Target, a bacterial CBS domain-containing protein: MLVEKVMRTNVTTIKPYATLKEALQLMKERQLKALVVDKNSPSDAYGIITNTQILRAILAEEGDIELINVYDVYKKPAFSVSAKIDVKFAAKTMIEHNIKRVVVTDNNELKGILSLTDLTHYLMGLVE

Starting design, a 63-residue minibinder: SAFEELESLLSENGKEFVADLKELEKKGASAEEIYEKMFSYKLPPEDANKFNDWYSVYLEEKQ

The site spans a helical face of the target (Lys88 to His97), a strand (Ser80 to Ser82) and neighboring loops. At the start, the binder's helix 3 sets Glu32, Tyr35 and Phe39 against target Phe89, while helix 4 runs past target Phe79 and along the strand. All structures and outcomes here are computed, and none has been checked by experiment. Each step modifies the incumbent, the best design so far, and is compared with it.

The first step is F39L. Binder Phe39, in helix 3, rests against target Phe89, Lys92 and Thr93. The replacement is predicted to destabilize the complex, and no reliable binding geometry emerges. Leucine is hydrophobic too, but probably cannot cover this patch as a broad, flat ring does.

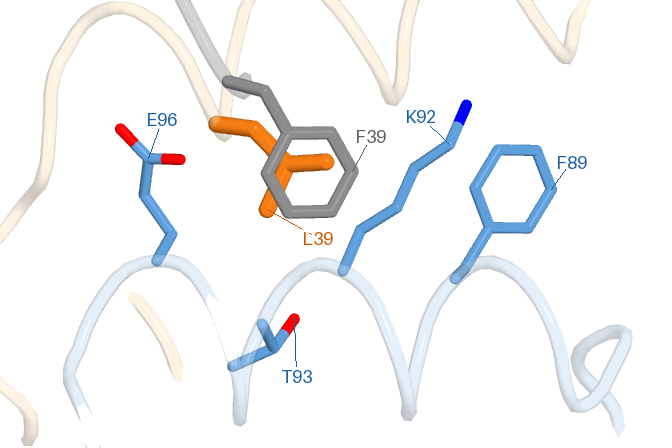
F39L beside target Phe89, Lys92, Thr93 and Glu96, with the old side chain gray, the new one orange and target residues blue. Here and below, any dashes link polar atoms that lie close in one sampled model; a bond that most other predictions lack is treated as absent in the text.

D53V changes a helix 4 aspartate that only grazes target Thr105 and Asn108. It is predicted to be neutral, so the starting design stays. Val53 just brushes target Ser80 and Asn108. Binder Ser56 and Val57 gain contacts around target Asn107 and Asn108, while the salt bridge from binder Glu32 to target Lys88 disappears. Gains and losses may cancel.

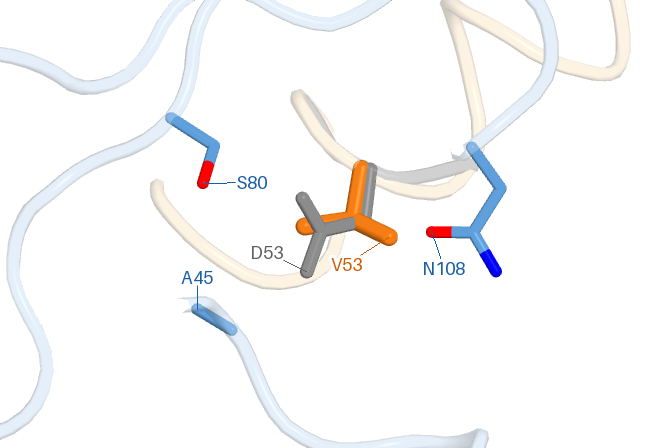
D53V near target Ala45, Ser80 and Asn108, with the old binder overlaid on the new pose.

L43P alters the loop before helix 4, where binder Leu43 makes marginal contact with target His97. Predicted affinity decreases sharply, and the binder's placement becomes uncertain. So slight a contact hardly explains this; proline may distort the loop that positions the helix.

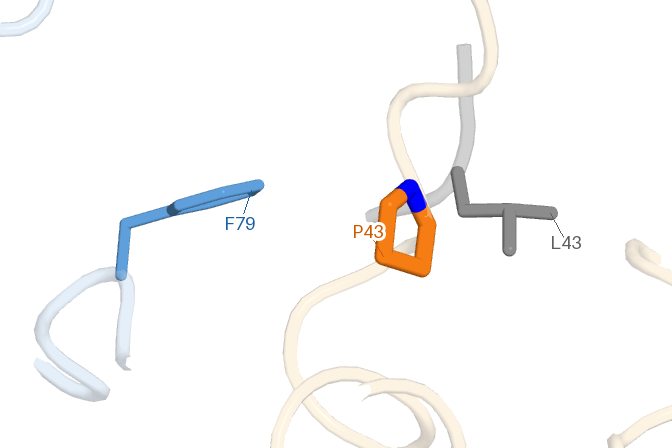
L43P with target Phe79.

Next comes E60Y, near the end of helix 4, where Glu60 has no persistent partner on the target. The variant is superior by the score and becomes the incumbent. Tyr60 lies against target Asn107, as does binder Val57, and binder Asp53 now hydrogen-bonds to target Ser80, although binder Phe39 loses touch with Thr93. The ring plausibly gives the Asn107 loop a surface to rest on, and removing a negative charge near target Asp106 may help.

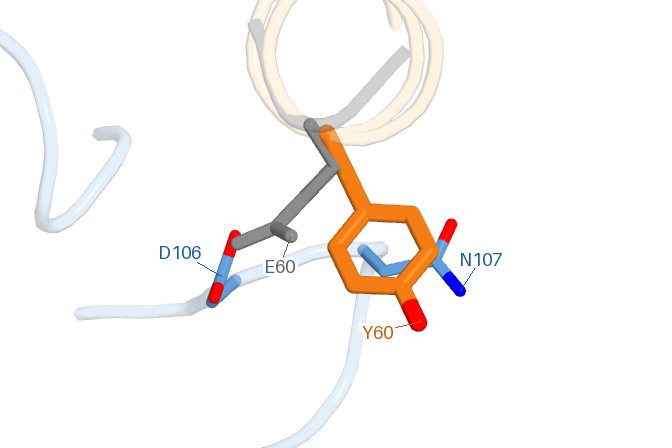
E60Y near target Asp106 and Asn107, with the old binder overlaid on the new pose.

A31L+D53H combines replacements at Ala31, a helix 3 residue with no lasting target contact, and Asp53, the hydrogen-bond partner of target Ser80. The predicted effect is strongly negative, with no trustworthy model of the complex. Histidine may fit poorly beside the strand, or leucine may disturb helix 3; the two cannot be separated.

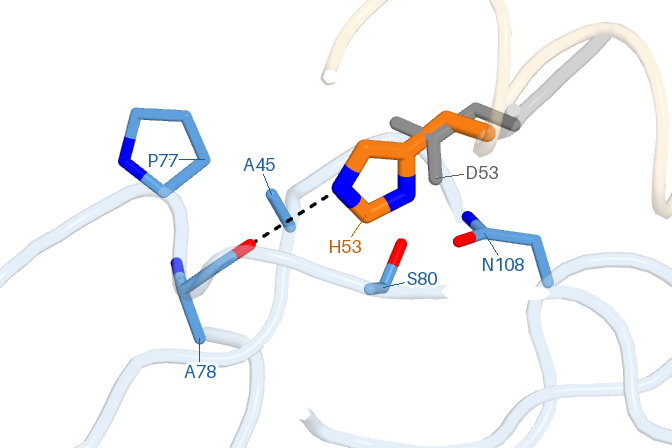
D53H among target Ala45, Pro77, Ala78, Ser80 and Asn108.

D53Q replaces the same aspartate, still bonded to target Ser80, on its own. Predicted affinity increases substantially, and the replacement joins E60Y in the incumbent. Gln53 trades Ser80 for target Asn108, touching it and forming a hydrogen bond. A longer, uncharged side chain that can both donate and accept hydrogen bonds seems well suited to reaching this polar loop.

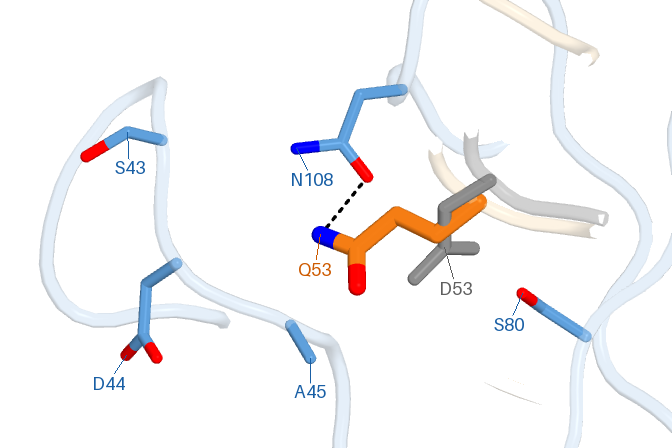
D53Q among target Ser43, Asp44, Ala45, Ser80 and Asn108.

S56D acts on a well-connected helix 4 residue. Ser56 touches target Ser82 and hydrogen-bonds to Thr105 and the backbone of Asn108, while its own backbone bonds to that of Asn107. The score is essentially unchanged, and serine is retained. Asp56 hydrogen-bonds to Ser82, Thr105 and both backbone positions, but brings its charge close to target Asp106. Binder Gln53 also loses Asn108, and binder Asn52 loses target Val81. These costs probably offset the added bonding.

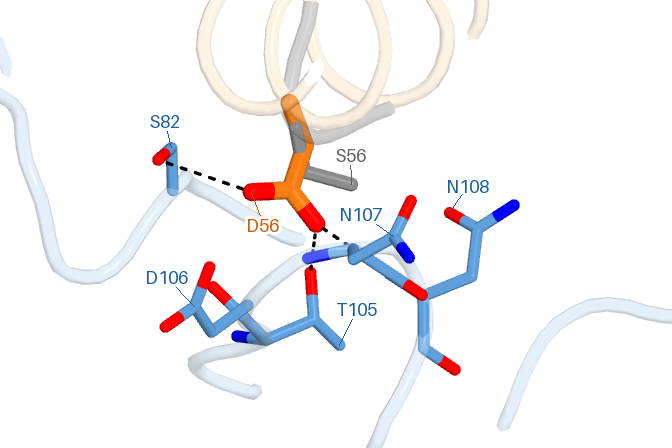
S56D with target Ser82, Thr105, Asp106, Asn107 and Asn108.

Y55R+L59Y changes two helix 4 residues a turn apart: Tyr55 leans on target Ile85, and Leu59 on target Lys84. The pair is predicted to be highly deleterious and yields no dependable pose. Arginine would put positive charge by a hydrophobic residue and a lysine, and tyrosine may be too bulky at 59. Either could be responsible.

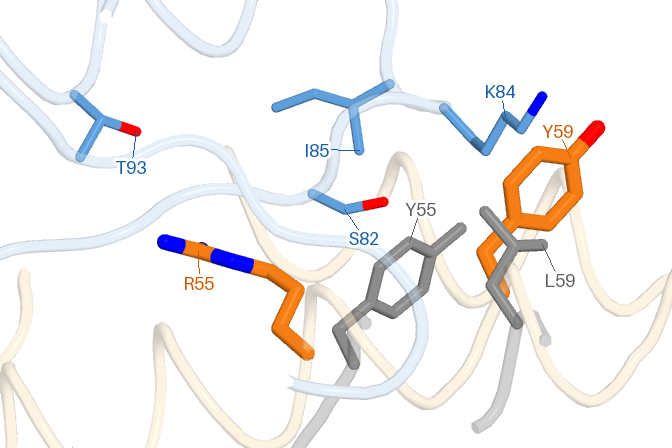
Y55R+L59Y near target Ser82, Lys84, Ile85 and Thr93, with the variant overlaid on the earlier pose.

P45I+N49A alters the beginning of helix 4. In the incumbent, Pro45 contacts target His97, while Asn49 touches Phe79 and hydrogen-bonds to the backbone of Ala78 and Ser80. The pair is predicted to stabilize the complex, and both replacements are carried forward. Ile45 reaches target Phe79, His97 and Ile99, and Ala49 keeps the Phe79 contact without the hydrogen bonds. Elsewhere, binder Asn52 meets Phe79, Glu32 regains its salt bridge with Lys88 and Phe39 regains Thr93, while binder Glu36 leaves Phe89. Better nonpolar packing around Phe79 may outweigh the lost bonds, though neither replacement can be credited alone.

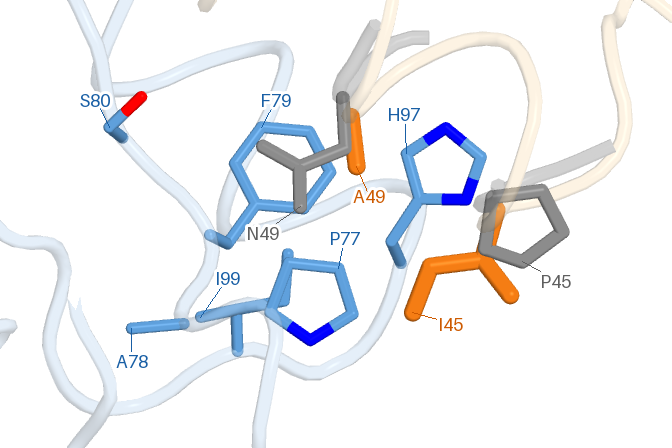
P45I+N49A with target Pro77, Ala78, Phe79, Ser80, His97 and Ile99.

In F39Y+A48N, the residues replaced are Phe39, seated on target Phe89, Lys92 and Thr93, and helix 4's Ala48, which touches target Phe79 and His97. The variant is far inferior by the score, and its docking is unresolved. Both replacements add size and polarity at close contacts, so either might leave a polar group buried without a partner.

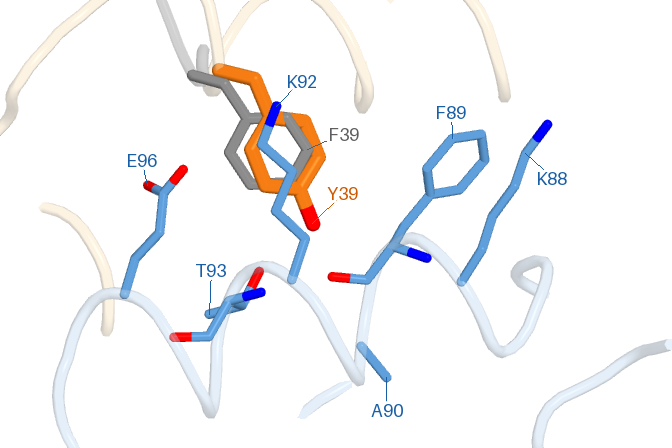
F39Y near target Lys88, Phe89, Ala90, Lys92, Thr93 and Glu96, with the variant overlaid on the earlier pose.

F39D exchanges the ring on that same three-residue patch for a carboxylate. This is predicted to destabilize the complex severely, and no credible arrangement is found. Although target Lys92 could offer a countercharge, aspartate gives up the nonpolar surface and would sit near target Glu96.

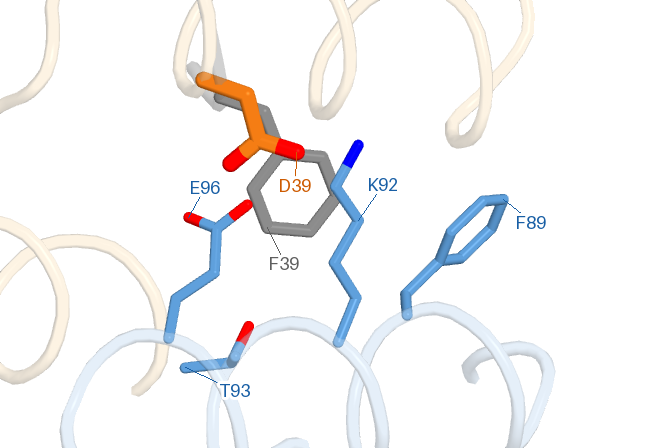
F39D beside target Phe89, Lys92, Thr93 and Glu96, with the variant overlaid on the earlier pose.

N52L replaces a helix 4 asparagine that lies against target Phe79. Predicted affinity decreases steeply, and the model cannot place the binder with confidence. The Phe79 contact alone does not explain this, since leucine usually suits an aromatic neighbor. Its branched tip may crowd the adjacent strand, or polarity may be needed there.

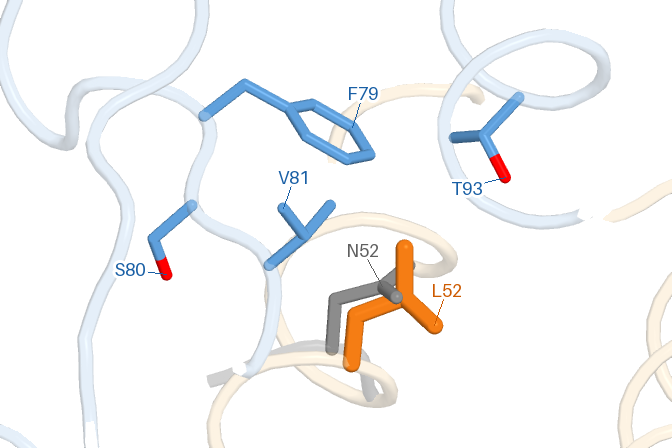
N52L near target Phe79, Ser80, Val81 and Thr93, with the variant overlaid on the earlier pose.

P44G returns to the loop before helix 4, where Pro44 only skims target His97. The predicted effect is negative. Gly44 keeps the faint contact, and binder Ser56 even gains a hydrogen bond to the backbone of target Asn107, so the contacts do not account for the decline. Glycine may loosen a turn that proline holds in shape.

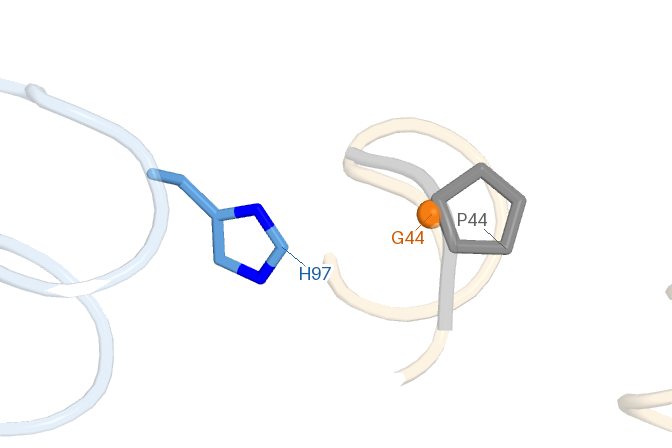
P44G with target His97.

S56L puts a hydrophobic side chain in place of the serine that touches target Ser82 and bonds to Thr105 and the Asn107–Asn108 backbone. It is predicted to be strongly deleterious, leaving the binding mode undefined. Leucine is larger and has no side-chain hydrogen bonds to offer. As aspartate was tolerated, this spot appears to need a compact polar group.

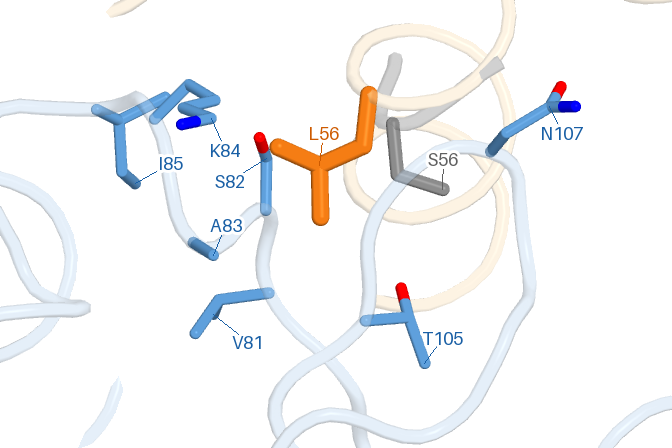
S56L near target Val81 to Ile85, Thr105 and Asn107, with the variant overlaid on the earlier pose.

S1D+Y60E changes the binder's N-terminal serine, which has no regular target contact, and reverts the tyrosine resting on target Asn107. Predicted affinity decreases greatly, with no reliable pose. Losing the ring is the likelier cause, given the earlier gain from E60Y, but a contribution from S1D cannot be excluded.

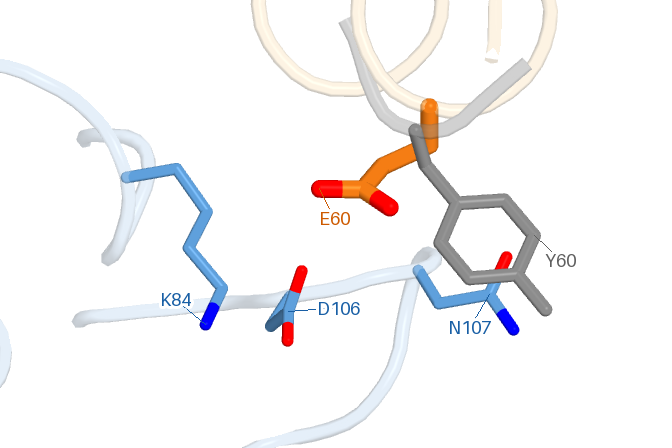
Y60E with target Lys84, Asp106 and Asn107.

F39Q tests a neutral amide in place of the phenylalanine on target Phe89, Lys92 and Thr93. By the score it is much inferior, and the complex is not modelled convincingly. Aspartate's charge was therefore probably not the whole problem: leucine, aspartate and glutamine all lack the aromatic ring.

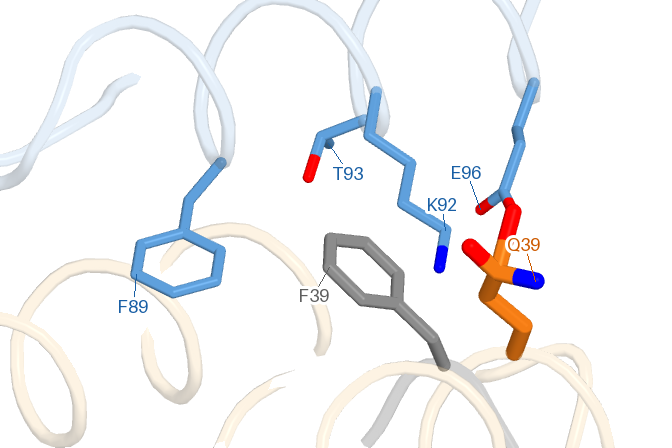
F39Q beside target Phe89, Lys92, Thr93 and Glu96.

E32R+Q53N involves both contacting helices. Glu32 forms a salt bridge with target Lys88 and touches Phe89; Gln53 now contacts target Ala45 and Asn108 and hydrogen-bonds to Asn108 and the backbone of Ser43. The predicted effect is markedly negative. Arg32 keeps Phe89 but loses the salt bridge, and the shorter Asn53 falls back on target Ser80, the partner Asp53 once had. Binder Ser56 gains a bond to the Asn107 backbone. Charge reversal and lost reach are both plausible causes, and their shares are unknown.

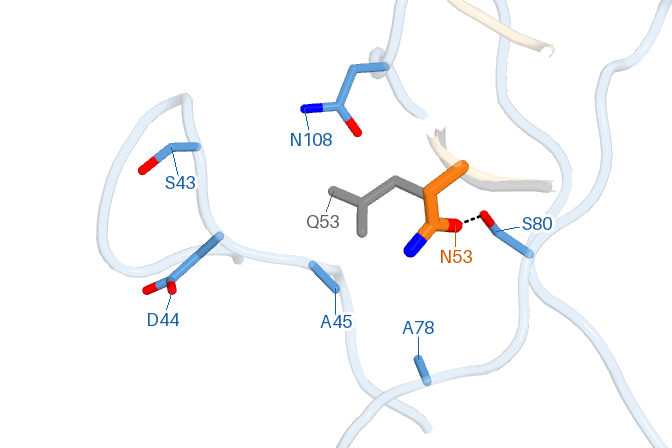
Q53N among target Ser43, Asp44, Ala45, Ala78, Ser80 and Asn108.

Y35D replaces the helix 3 tyrosine that covers target Ile85 and Phe89. It is predicted to destabilize the complex heavily, and no well-defined pose results. A short, charged side chain probably leaves these two hydrophobic residues uncovered and is costly to bury beside them.

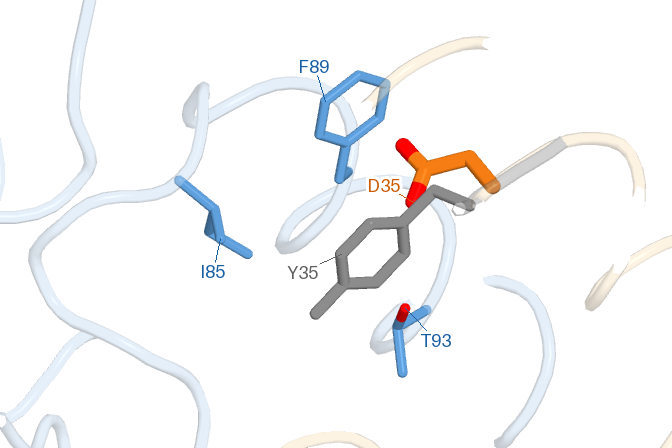
Y35D near target Ile85, Phe89 and Thr93, with the variant overlaid on the earlier pose.

A31Y+F39Y places two tyrosines in helix 3, at Ala31, now in glancing contact with target Phe89, and at Phe39, on Phe89, Lys92 and Thr93. The pair is predicted to be very deleterious, with the binder's position left in doubt. Both variants containing Tyr39 fare badly, which suggests there is no room for its hydroxyl, but each carries a second replacement that could be at fault.

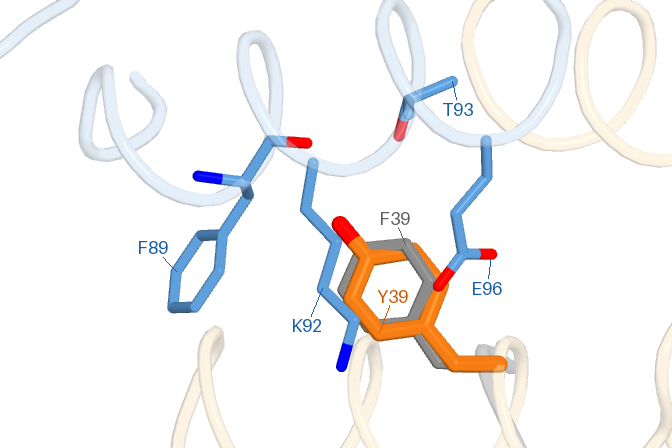
F39Y beside target Phe89, Lys92, Thr93 and Glu96, with the variant overlaid on the earlier pose.

The best design overall carries P45I+N49A+D53Q+E60Y. It is far superior to the start by the score, and its interface is predicted with confidence.

Final sequence: SAFEELESLLSENGKEFVADLKELEKKGASAEEIYEKMFSYKLPIEDAAKFNQWYSVYLYEKQ

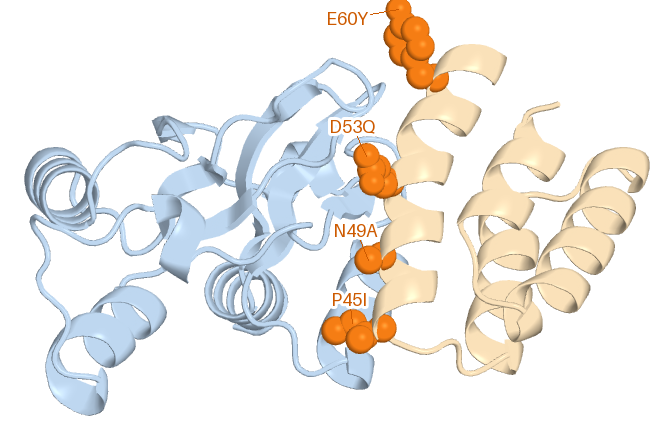
The whole final complex, with the target pale blue, the binder pale orange and side chains that differ from the start as orange spheres.

Against this target, the predictions favor aromatic cover for the patch around target Ile85, Phe89 and Thr93, supplied by binder Tyr35 and Phe39. Binder Tyr55 and Leu59 extend the contact to target Ile85 and Lys84, and binder Glu32 complements target Lys88, though these three were only replaced in pairs. Around target Phe79, His97 and Ile99, the favored binder combination is a branched hydrophobic residue at 45, alanines at 48 and 49, and asparagine at 52. The polar loop from target Thr105 to Asn108 is best met by a long, neutral amide at binder position 53, a small hydrogen-bonding side chain at 56 and an aromatic ring at 60.

The predictions disfavor non-aromatic residues at binder position 39, aspartate at 35, and leucine at 52 or 56. They also argue for keeping Leu43 and Pro44, which scarcely contact the target but may shape the approach to helix 4. Tyrosine at 39, larger residues at 31 or 48, and arginine at 32 or 55 are suspect, on the weaker evidence of paired replacements.